# Substitutions in a nanobody against a bacterial HEPN domain protein

The target is a bacterial HEPN domain protein, with the sequence: MADIKLVKEWFQYASNDLIIAQHAINDVYPKLLEIACYHCQQSAEKSLKGYLFFKDIEPPKKHDLRLLNSLCLELDKAFEVIRPYCADLTGYGVLTRYPNELDVDEAITKSVLDKAKQVYDFCLMKVSIVEIEMAEKENE

The starting nanobody, numbered sequentially along its chain, is: QVQLQESGGGLVQAGGSLRLSCAASGSNVSNRIMGWYRQAPGKQREFVAISYLSYREYAGSVKGRFTISRDNAKNTVYLQMNSLEPEDTAVYYCNVIKDMKFYWGQGTQVTVSA

The predicted pose of the binder on its target:
């Protein structure tokens, strides 16, 4: 049986990354677009790892979203639908050392954020939606 | 925020059919996870069907009898329920997941008489 407390912690950290990404776009001047994209990748990584922990699989200590998604695919073919998002996000997992190495603008960054949110929502849906929904509903 | 309005519930004899509708407003949901859940008296809410992009999934107890579908132009999801059994009697809830939040409809009663 999965440790549901640990799984919830992974998703909490994943959601924190999305909150920081949104803040970096909307509330910080000058806008921190590369940092926002980095946190989008981090959220997707944590979401995929949270699912793997839910399935009692210790995820590898890797940032490669293609690898993590392929591990989830071995367990559930439904993860195919987020494969394009994982491919699009995986490159943001490394902050660059040089100015303008990532060619992102605000529109690209908002698209990256939406993709990361969709990965998060999908992984959360797959992780015993009823249990997590009931906990959230009781806290409202 | 997303609001969900369900319709199509009612009383039907065993073997009959019903079609539930769930119209979403406040936000476009065409690329969001939408689904149907149900709760029978004295039981936990249970998963019925999910639609997300090309992905469809059904609970084992309804597979082959129920079909989830979407009309993205109307921002609406449907549940076609065929070969209804008394055990399908429940309140059916529409759901969407968007931006880390779960949104629920008010529920629609489906009652299947023997």
């Amino acid at each position: 049986m999965a440790d549901i407390k640990l799984v919830k912690e992974w998703f909490q950290y994943a959601s924190n990354d999305l909150i920081i990404a949104q803040h970096a776009i909307n509330d910080v001047y000058p806008k921190l677009l590369e940092i926002a994209c980095y946190h989008c990748q981090q959220s997707a990584e944590k979401s995929l790892k949270g699912y793997l922990f839910f399935k009692d699989i210790e995820p590898p200590k890797k940032h490669d979203l293609r690898l993590l998604n392929s591990l989830c695919l071995e367990l559930d073919k439904a993860f195919e639908v987020i494969r394009p998002y994982c491919a699009d996000l995986t490159g943001y997992g490394v902050l660059t050392r040089y100015p303008n190495e990532l060619d992102v603008d605000e529109a690209i960054t908002k698209s990256v954020l939406d993709k990361a949110k969709q990965v998060y929502d999908f992984c959360l849906m797959k992780v015993s939606i009823v249990e997590i929904e009931m906990a959230e509903k009781e806290n409202e | 925020q997303v609001q969900l309005q369900e319709s199509g519930g009612g009383l039907v004899q065993a073997g009959g059919s019903l079609r539930l509708s769930c119209a979403a407003s406040g936000s476009n949901v065409s690329n969001r996870i939408m689904g149907w859940y149900r709760q029978a008296p004295g039981k936990q809410r249970e998963f019925v069907a999910i639609s997300y992009l090309s992905y469809r999934e059904y609970a084992g107890s309804v597979k082959g009898r129920f079909t989830i579908s979407r009309d993205n132009a109307k921002n609406t999801v449907y549940l076609q329920m065929n070969s209804l059994e008394p055990e399908d009697t429940a309140v059916y809830y529409c759901n969407v997941i968007k931006d880390m939040k779960f949104y629920w409809g008010q529920g629609t009663q489906v009652t299947v008489s023997a």

All structures described here, and every gain, loss or lack of change, are computed rather than measured.

## 1. Phe102 to Tyr

The first mutant changes Phe102 to Tyr in the binder's CDR3, where the phenylalanine only grazes target Leu124. By the model, it is more likely to bind than the starting design, and Tyr102 is carried forward. The tyrosine brushes target Met125 and Ser128. Its hydroxyl may suit a partly exposed site, but such faint contacts do not explain the gain.

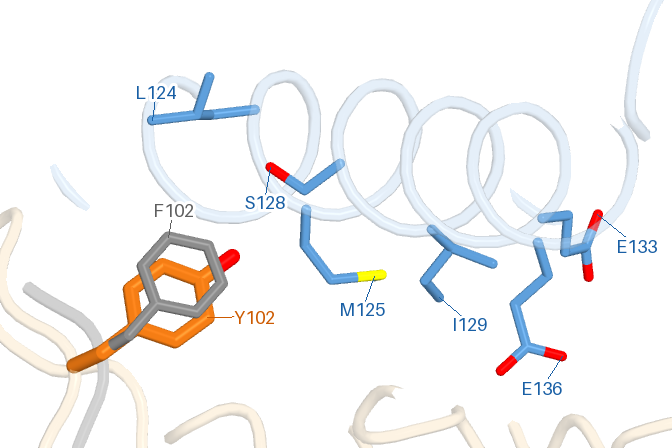
Phe102 to Tyr near target Leu124, Met125 and Ser128, with the old side chain gray, the new one orange and target residues blue. Each close-up shows one of several predicted models, with close polar atoms joined by dashes; the text follows the consensus of the predictions, so the two can differ.

## 2. Ile50 to Arg

Ile50, in the binder's CDR2, rests against target Met125. Changing Ile50 to Arg raises the predicted likelihood of binding, and this mutant becomes the best design so far.

Arginine keeps the Met125 contact and adds a salt bridge to target Glu131, probably because it combines a long aliphatic stem with a charged tip. Binder framework residues Tyr37, Gln44 and Arg45 also engage target Glu131, Glu138 and Met134, respectively. Binder Ile33, Phe47 and Glu57 lose their respective contacts with target Phe122, Ile129 and Lys126, so the gain may reflect a wider adjustment.

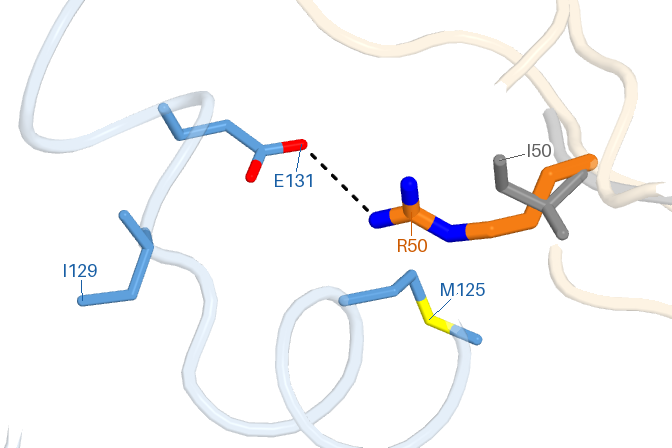
Ile50 to Arg, with target Met125, Ile129 and Glu131.

## 3. Ser54 to Ala

The next substitution is Ser54 to Ala, at a CDR2 position in marginal contact with target Val81. The model finds this mutant about as likely to bind as the best design so far, so Ser54 stays. Alanine makes the same faint contact, suggesting that the serine hydroxyl contributes little.

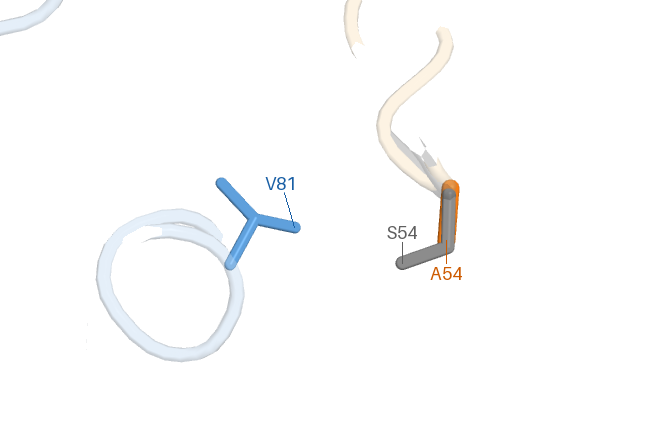
Ser54 to Ala beside target Val81.

## 4. Tyr102 to Met

In the best design so far, binder Tyr102 lies against target Val130. With Tyr102 to Met, the computed likelihood of binding is essentially unchanged, and tyrosine is retained. Methionine finds no persistent partner on the target, so the Val130 contact appears dispensable.

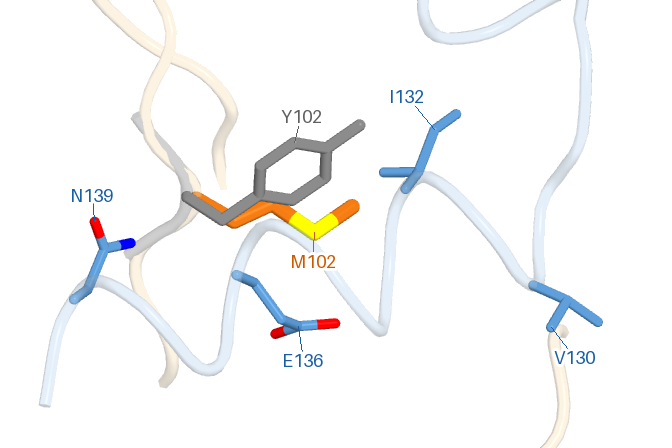
Tyr102 to Met, with target Val130, Ile132, Glu136 and Asn139.

## 5. Tyr55 to Leu

Tyr55 of CDR2 covers target Ala78, Val81 and Met125 and hydrogen-bonds to target Lys126. The mutant carrying Tyr55 to Leu is more likely to bind, by the model, and takes over as the best design so far.

Leucine retains only the Ala78 and Val81 contacts. Binder Ile33 regains target Phe122 and binder Leu53 meets target Tyr85, although binder Arg50 now sits near the like-charged target Lys126. The contact from binder Gln44 to target Glu138 disappears, as does a salt bridge from binder Asp99 to target Lys117. A smaller nonpolar side chain may let the neighboring residues settle more closely onto this helical surface.

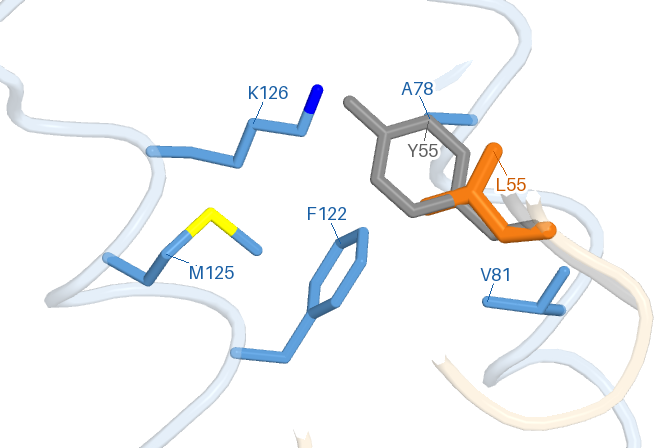
Tyr55 to Leu among target Ala78, Val81, Phe122, Met125 and Lys126.

## 6. Ile97 to Pro

This mutant changes Ile97 to Pro in CDR3, where isoleucine packs against target Asp121 and Met125. The model rates it less likely to bind than the best design so far, and Ile97 stays.

Proline only skims Asp121. Binder Asp99 loses its backbone hydrogen bond to that residue, and binder Ile33 leaves target Phe122. New contacts from binder Asp99 to target Lys117 and binder Tyr102 to target Leu124 apparently do not compensate. Lost packing is a likely cause, perhaps compounded by proline's restricted backbone.

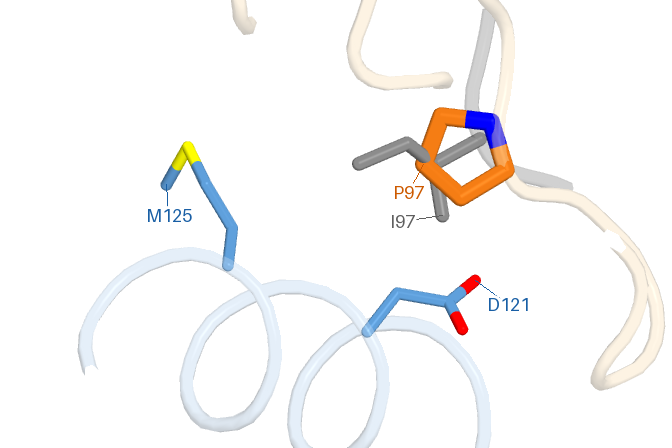
Ile97 to Pro, with target Asp121 and Met125.

## 7. Met100 to Lys

Met100, also in CDR3, nestles against target Ser15, Leu18 and Tyr120, while its backbone hydrogen-bonds to target Asp121. Changing Met100 to Lys lowers the modelled likelihood of binding, so methionine is kept.

Lysine preserves the backbone bond and the Tyr120 contact and hydrogen-bonds to Ser15, but no longer packs on Leu18. Binder Asn31 gains a hydrogen bond to target Asp114, and binder Asp99 pairs with target Lys117. Despite these polar additions, a charged tip seems poorly suited to this largely nonpolar site.

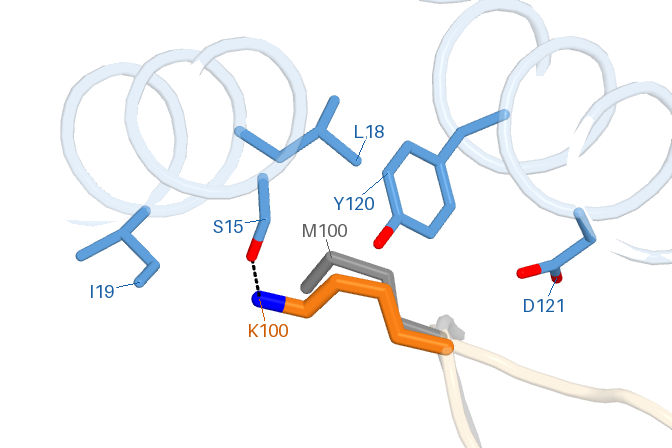
Met100 to Lys among target Ser15, Leu18, Ile19, Tyr120 and Asp121.

## 8. Glu57 to Thr

In the best design so far, CDR2 residue Glu57 again forms a salt bridge with target Lys126 and lies near the like-charged target Asp76. With Glu57 to Thr, the binder is far less likely to bind, by the model, and the substitution is dropped. No reliable placement on the target emerges, so new contacts cannot be assigned. Losing the charge that pairs with Lys126 is a plausible cause.

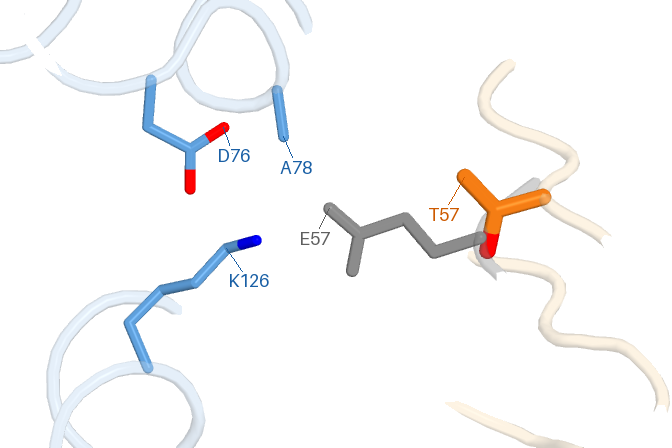
Glu57 to Thr, with target Asp76, Ala78 and Lys126.

## 9. Arg50 to Ser

Binder Arg50 now leans on target Met125, close to the positive charge of target Lys126. The Arg50 to Ser mutant is predicted to be less likely to bind, and arginine remains. Serine makes no lasting target contact, although binder Leu55 picks up target Phe122. Reaching Met125 appears to matter more than relieving the possible repulsion from Lys126.

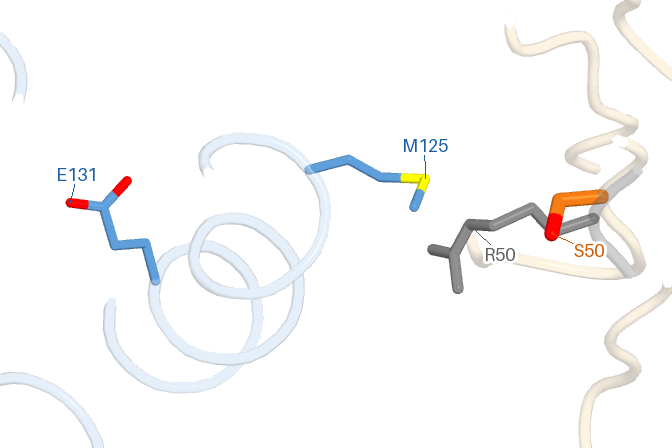
Arg50 to Ser, with target Met125 and Glu131.

## 10. Met100 to His

Here the substitution is Met100 to His, at the binder position that contacts target Ser15, Leu18, Tyr120 and Asp121. Binding becomes less likely by the model, and Met100 is retained.

Histidine keeps the Leu18 and Tyr120 contacts and the backbone bond to Asp121, but loses Ser15. Binder Asp99 again pairs with target Lys117. Together with the lysine mutant, this suggests that a flexible nonpolar chain fills the site better than a polar one.

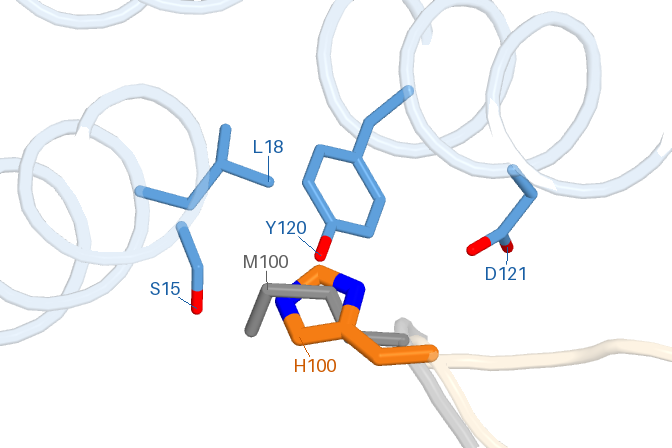
Met100 to His among target Ser15, Leu18, Tyr120 and Asp121.

## 11. Ile97 to Gly

Ile97 to Gly removes the binder side chain that sits on target Asp121 and Met125. The model judges this mutant less likely to bind, so isoleucine stays.

Glycine is left with a glancing contact to Asp121. Binder Tyr102 gains a hydrogen bond to the backbone of that residue, and binder Asp99 forms a salt bridge with target Lys117. Flexible glycine and rigid proline both give up Met125, which points to lost packing as their shared weakness.

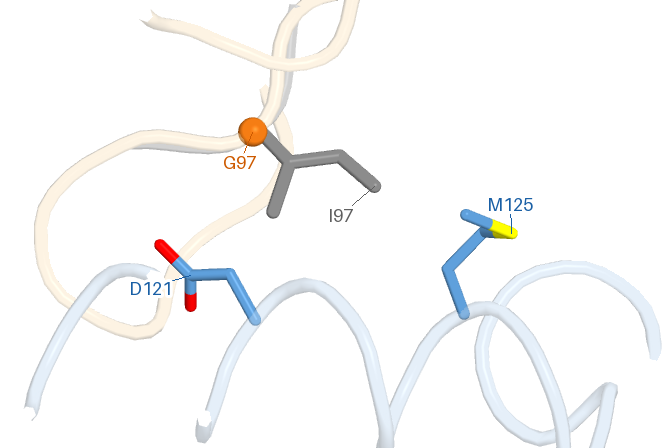
Ile97 to Gly, with target Asp121 and Met125.

## 12. Glu57 to Gly

Binder Glu57, which pairs with target Lys126 near target Asp76, is next changed to Gly. The predicted likelihood of binding falls sharply, and glutamate is kept. The model cannot place this mutant with confidence. Because glycine has no side chain to clash, the result suggests that glutamate supplies something needed, probably its salt bridge.

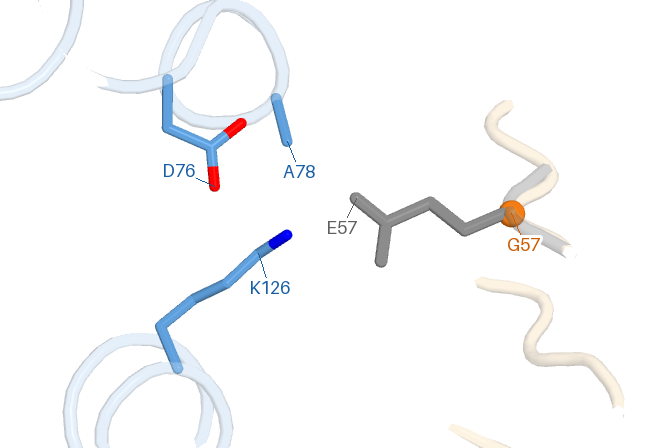
Glu57 to Gly, laid onto the earlier design's pose, with target Asp76, Ala78 and Lys126.

## 13. Glu57 to Phe

Glu57 to Phe puts an aromatic ring in place of the binder carboxylate near target Asp76 and Lys126. This mutant is much less likely to bind, by the model, and is not carried forward. Its position on the target is uncertain. Bulk apparently cannot stand in for the charge interaction with Lys126.

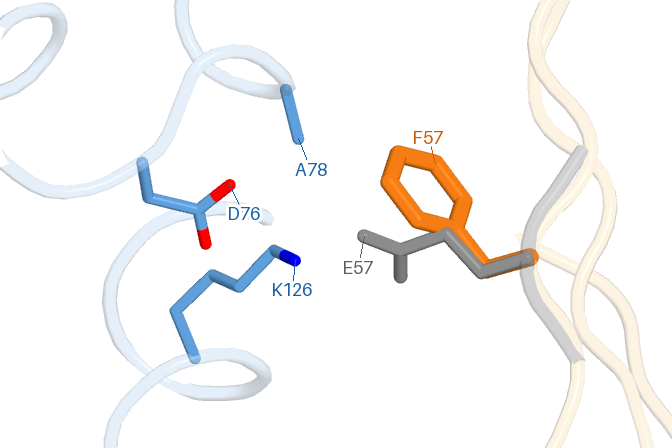
Glu57 to Phe, laid onto the earlier design's pose, with target Asp76, Ala78 and Lys126.

## 14. Lys98 to Met

Lys98 of CDR3 makes only light contact with target Asp121. Changing Lys98 to Met leaves the modelled likelihood of binding about the same, and lysine stays.

Methionine touches Asp121 just as lightly, so the charge here seems unimportant. Binder Asp99 trades its proximity to the like-charged target Asp114 for a salt bridge with target Lys117, without evident benefit.

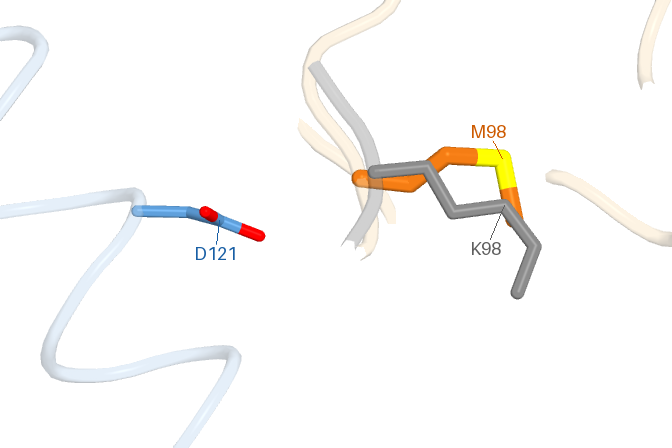
Lys98 to Met beside target Asp121.

## 15. Arg50 to Asp

Arg50 to Asp reverses the charge of the binder residue lying on target Met125 and near target Lys126. By the model, this mutant is far less likely to bind than the best design so far, which keeps Arg50.

No dependable complex is predicted. Although aspartate might be expected to attract Lys126, it is probably too short to cover Met125. It may also be repelled by target Glu131, which could explain why it fares worse than serine.

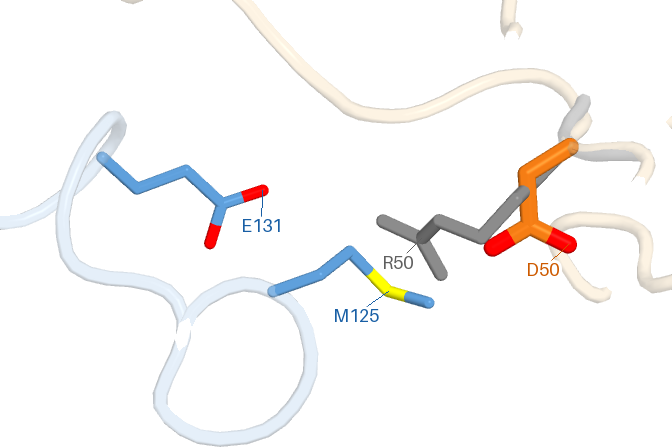
Arg50 to Asp, with target Met125 and Glu131.

## 16. Tyr102 to His

Binder Tyr102 at this stage just brushes target Met125. The Tyr102 to His mutant is neither more nor less likely to bind by the model, to any clear degree, and tyrosine remains. Like methionine, histidine holds no steady contact, consistent with a tolerant position at the edge of the interface.

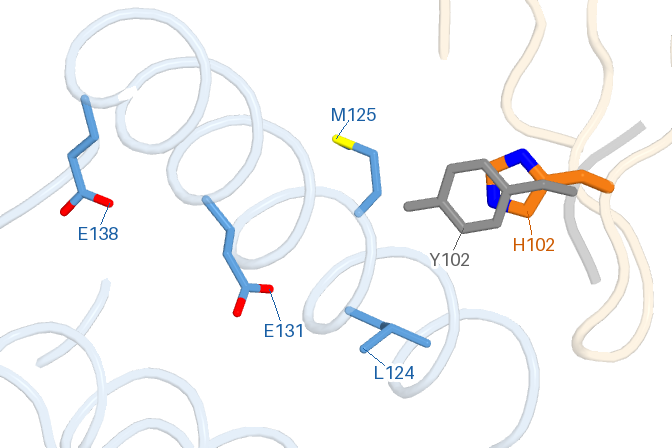
Tyr102 to His, with target Leu124, Met125, Glu131 and Glu138.

## 17. Glu57 to Ile

Glu57 to Ile places a branched nonpolar side chain where the binder's glutamate meets target Lys126 near target Asp76. The model makes binding far less likely, and Glu57 is retained. Again the complex is too uncertain to show contacts. The small, polar, aromatic and aliphatic replacements all lack a negative charge, which is the simplest explanation for their shared outcome.

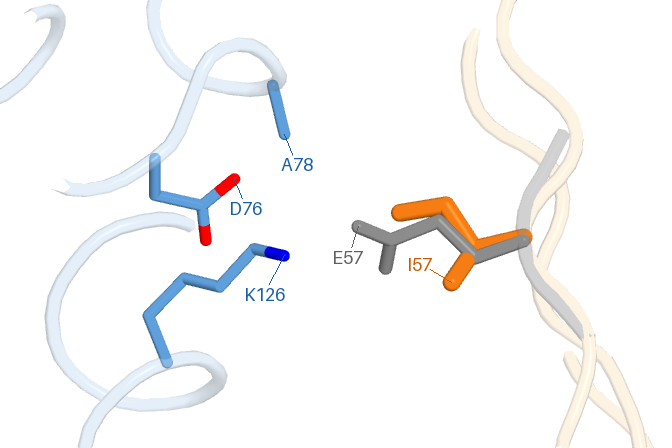
Glu57 to Ile, laid onto the earlier design's pose, with target Asp76, Ala78 and Lys126.

## 18. Leu55 to Arg

Binder Leu55 sits against target Ala78 and Val81. With Leu55 to Arg, the computed likelihood of binding drops steeply, so leucine stays.

Arginine touches the same residues, but its neighbors shift. Binder Tyr52 loses its hydrogen bond to target Gln118 and gains contacts with target Ala78 and Met125, while binder Leu53 moves from target Tyr85 to Val81. A long, charged side chain on this nonpolar patch probably disturbs the seating of CDR2, consistent with compact leucine also outperforming tyrosine.

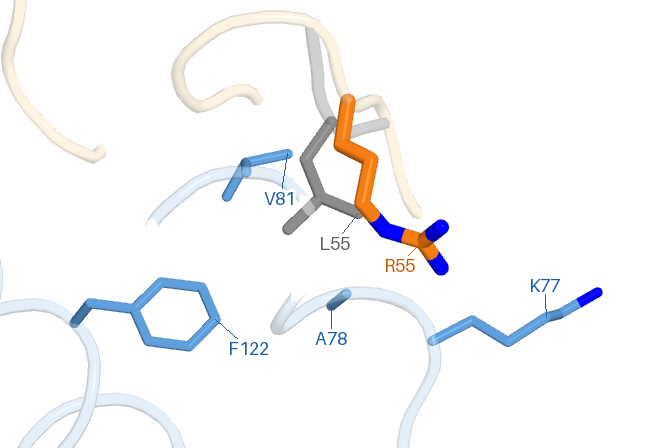
Leu55 to Arg, with target Lys77, Ala78, Val81 and Phe122.

## The best design and what the target favors

The best design overall is mutant 5, which combines Phe102 to Tyr, Ile50 to Arg and Tyr55 to Leu. By the model, it is far more likely to bind than the starting nanobody, and its interface is predicted with confidence.

Its sequence is: QVQLQESGGGLVQAGGSLRLSCAASGSNVSNRIMGWYRQAPGKQREFVARSYLSLREYAGSVKGRFTISRDNAKNTVYLQMNSLEPEDTAVYYCNVIKDMKYYWGQGTQVTVSA

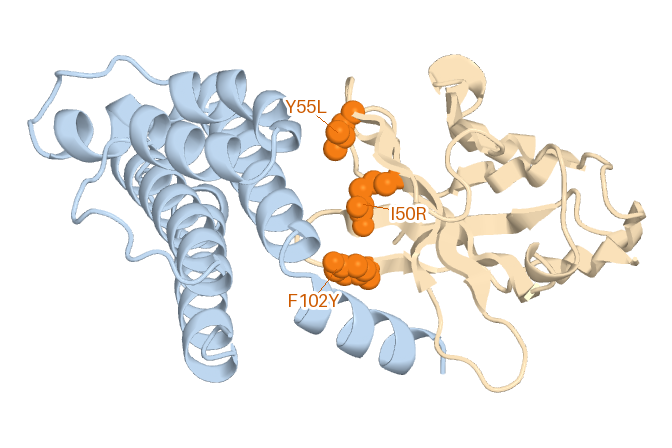
The whole final complex, with the target pale blue, the binder pale orange and side chains that differ from the start as orange spheres.

The predictions favor nonpolar packing on the target's helices, supported by well-placed charges. At the center, target Met125 is covered by binder Ile33, Arg50 and Ile97. Position 97 favors a substantial nonpolar side chain, and position 50 favors long arginine over isoleucine, serine or aspartate. Compact leucine at binder position 55 suits target Ala78 and Val81, and flexible methionine at position 100 suits target Ser15, Leu18 and Tyr120. Binder Glu57, paired with target Lys126, tolerates none of the replacements tried.

Other modelled contacts, not tested by substitution, join binder Arg32 to target Asp114, Tyr37 to target Glu131, Tyr52 to target Val81, Gln118 and Phe122, and Leu53 to target Tyr85. The backbones of binder Asp99 and Met100 hydrogen-bond to target Asp121. Binder positions 54, 98 and 102 appear more tolerant, although tyrosine is preferred to phenylalanine at 102.

The predictions argue against removing the negative charge at binder position 57, shortening the side chains at 50 or 97, and placing a positive charge at 55 or a polar group at 100. An added salt bridge is not sufficient in itself: the one between binder Asp99 and target Lys117 appears in several mutants that are, by the model, no more likely to bind.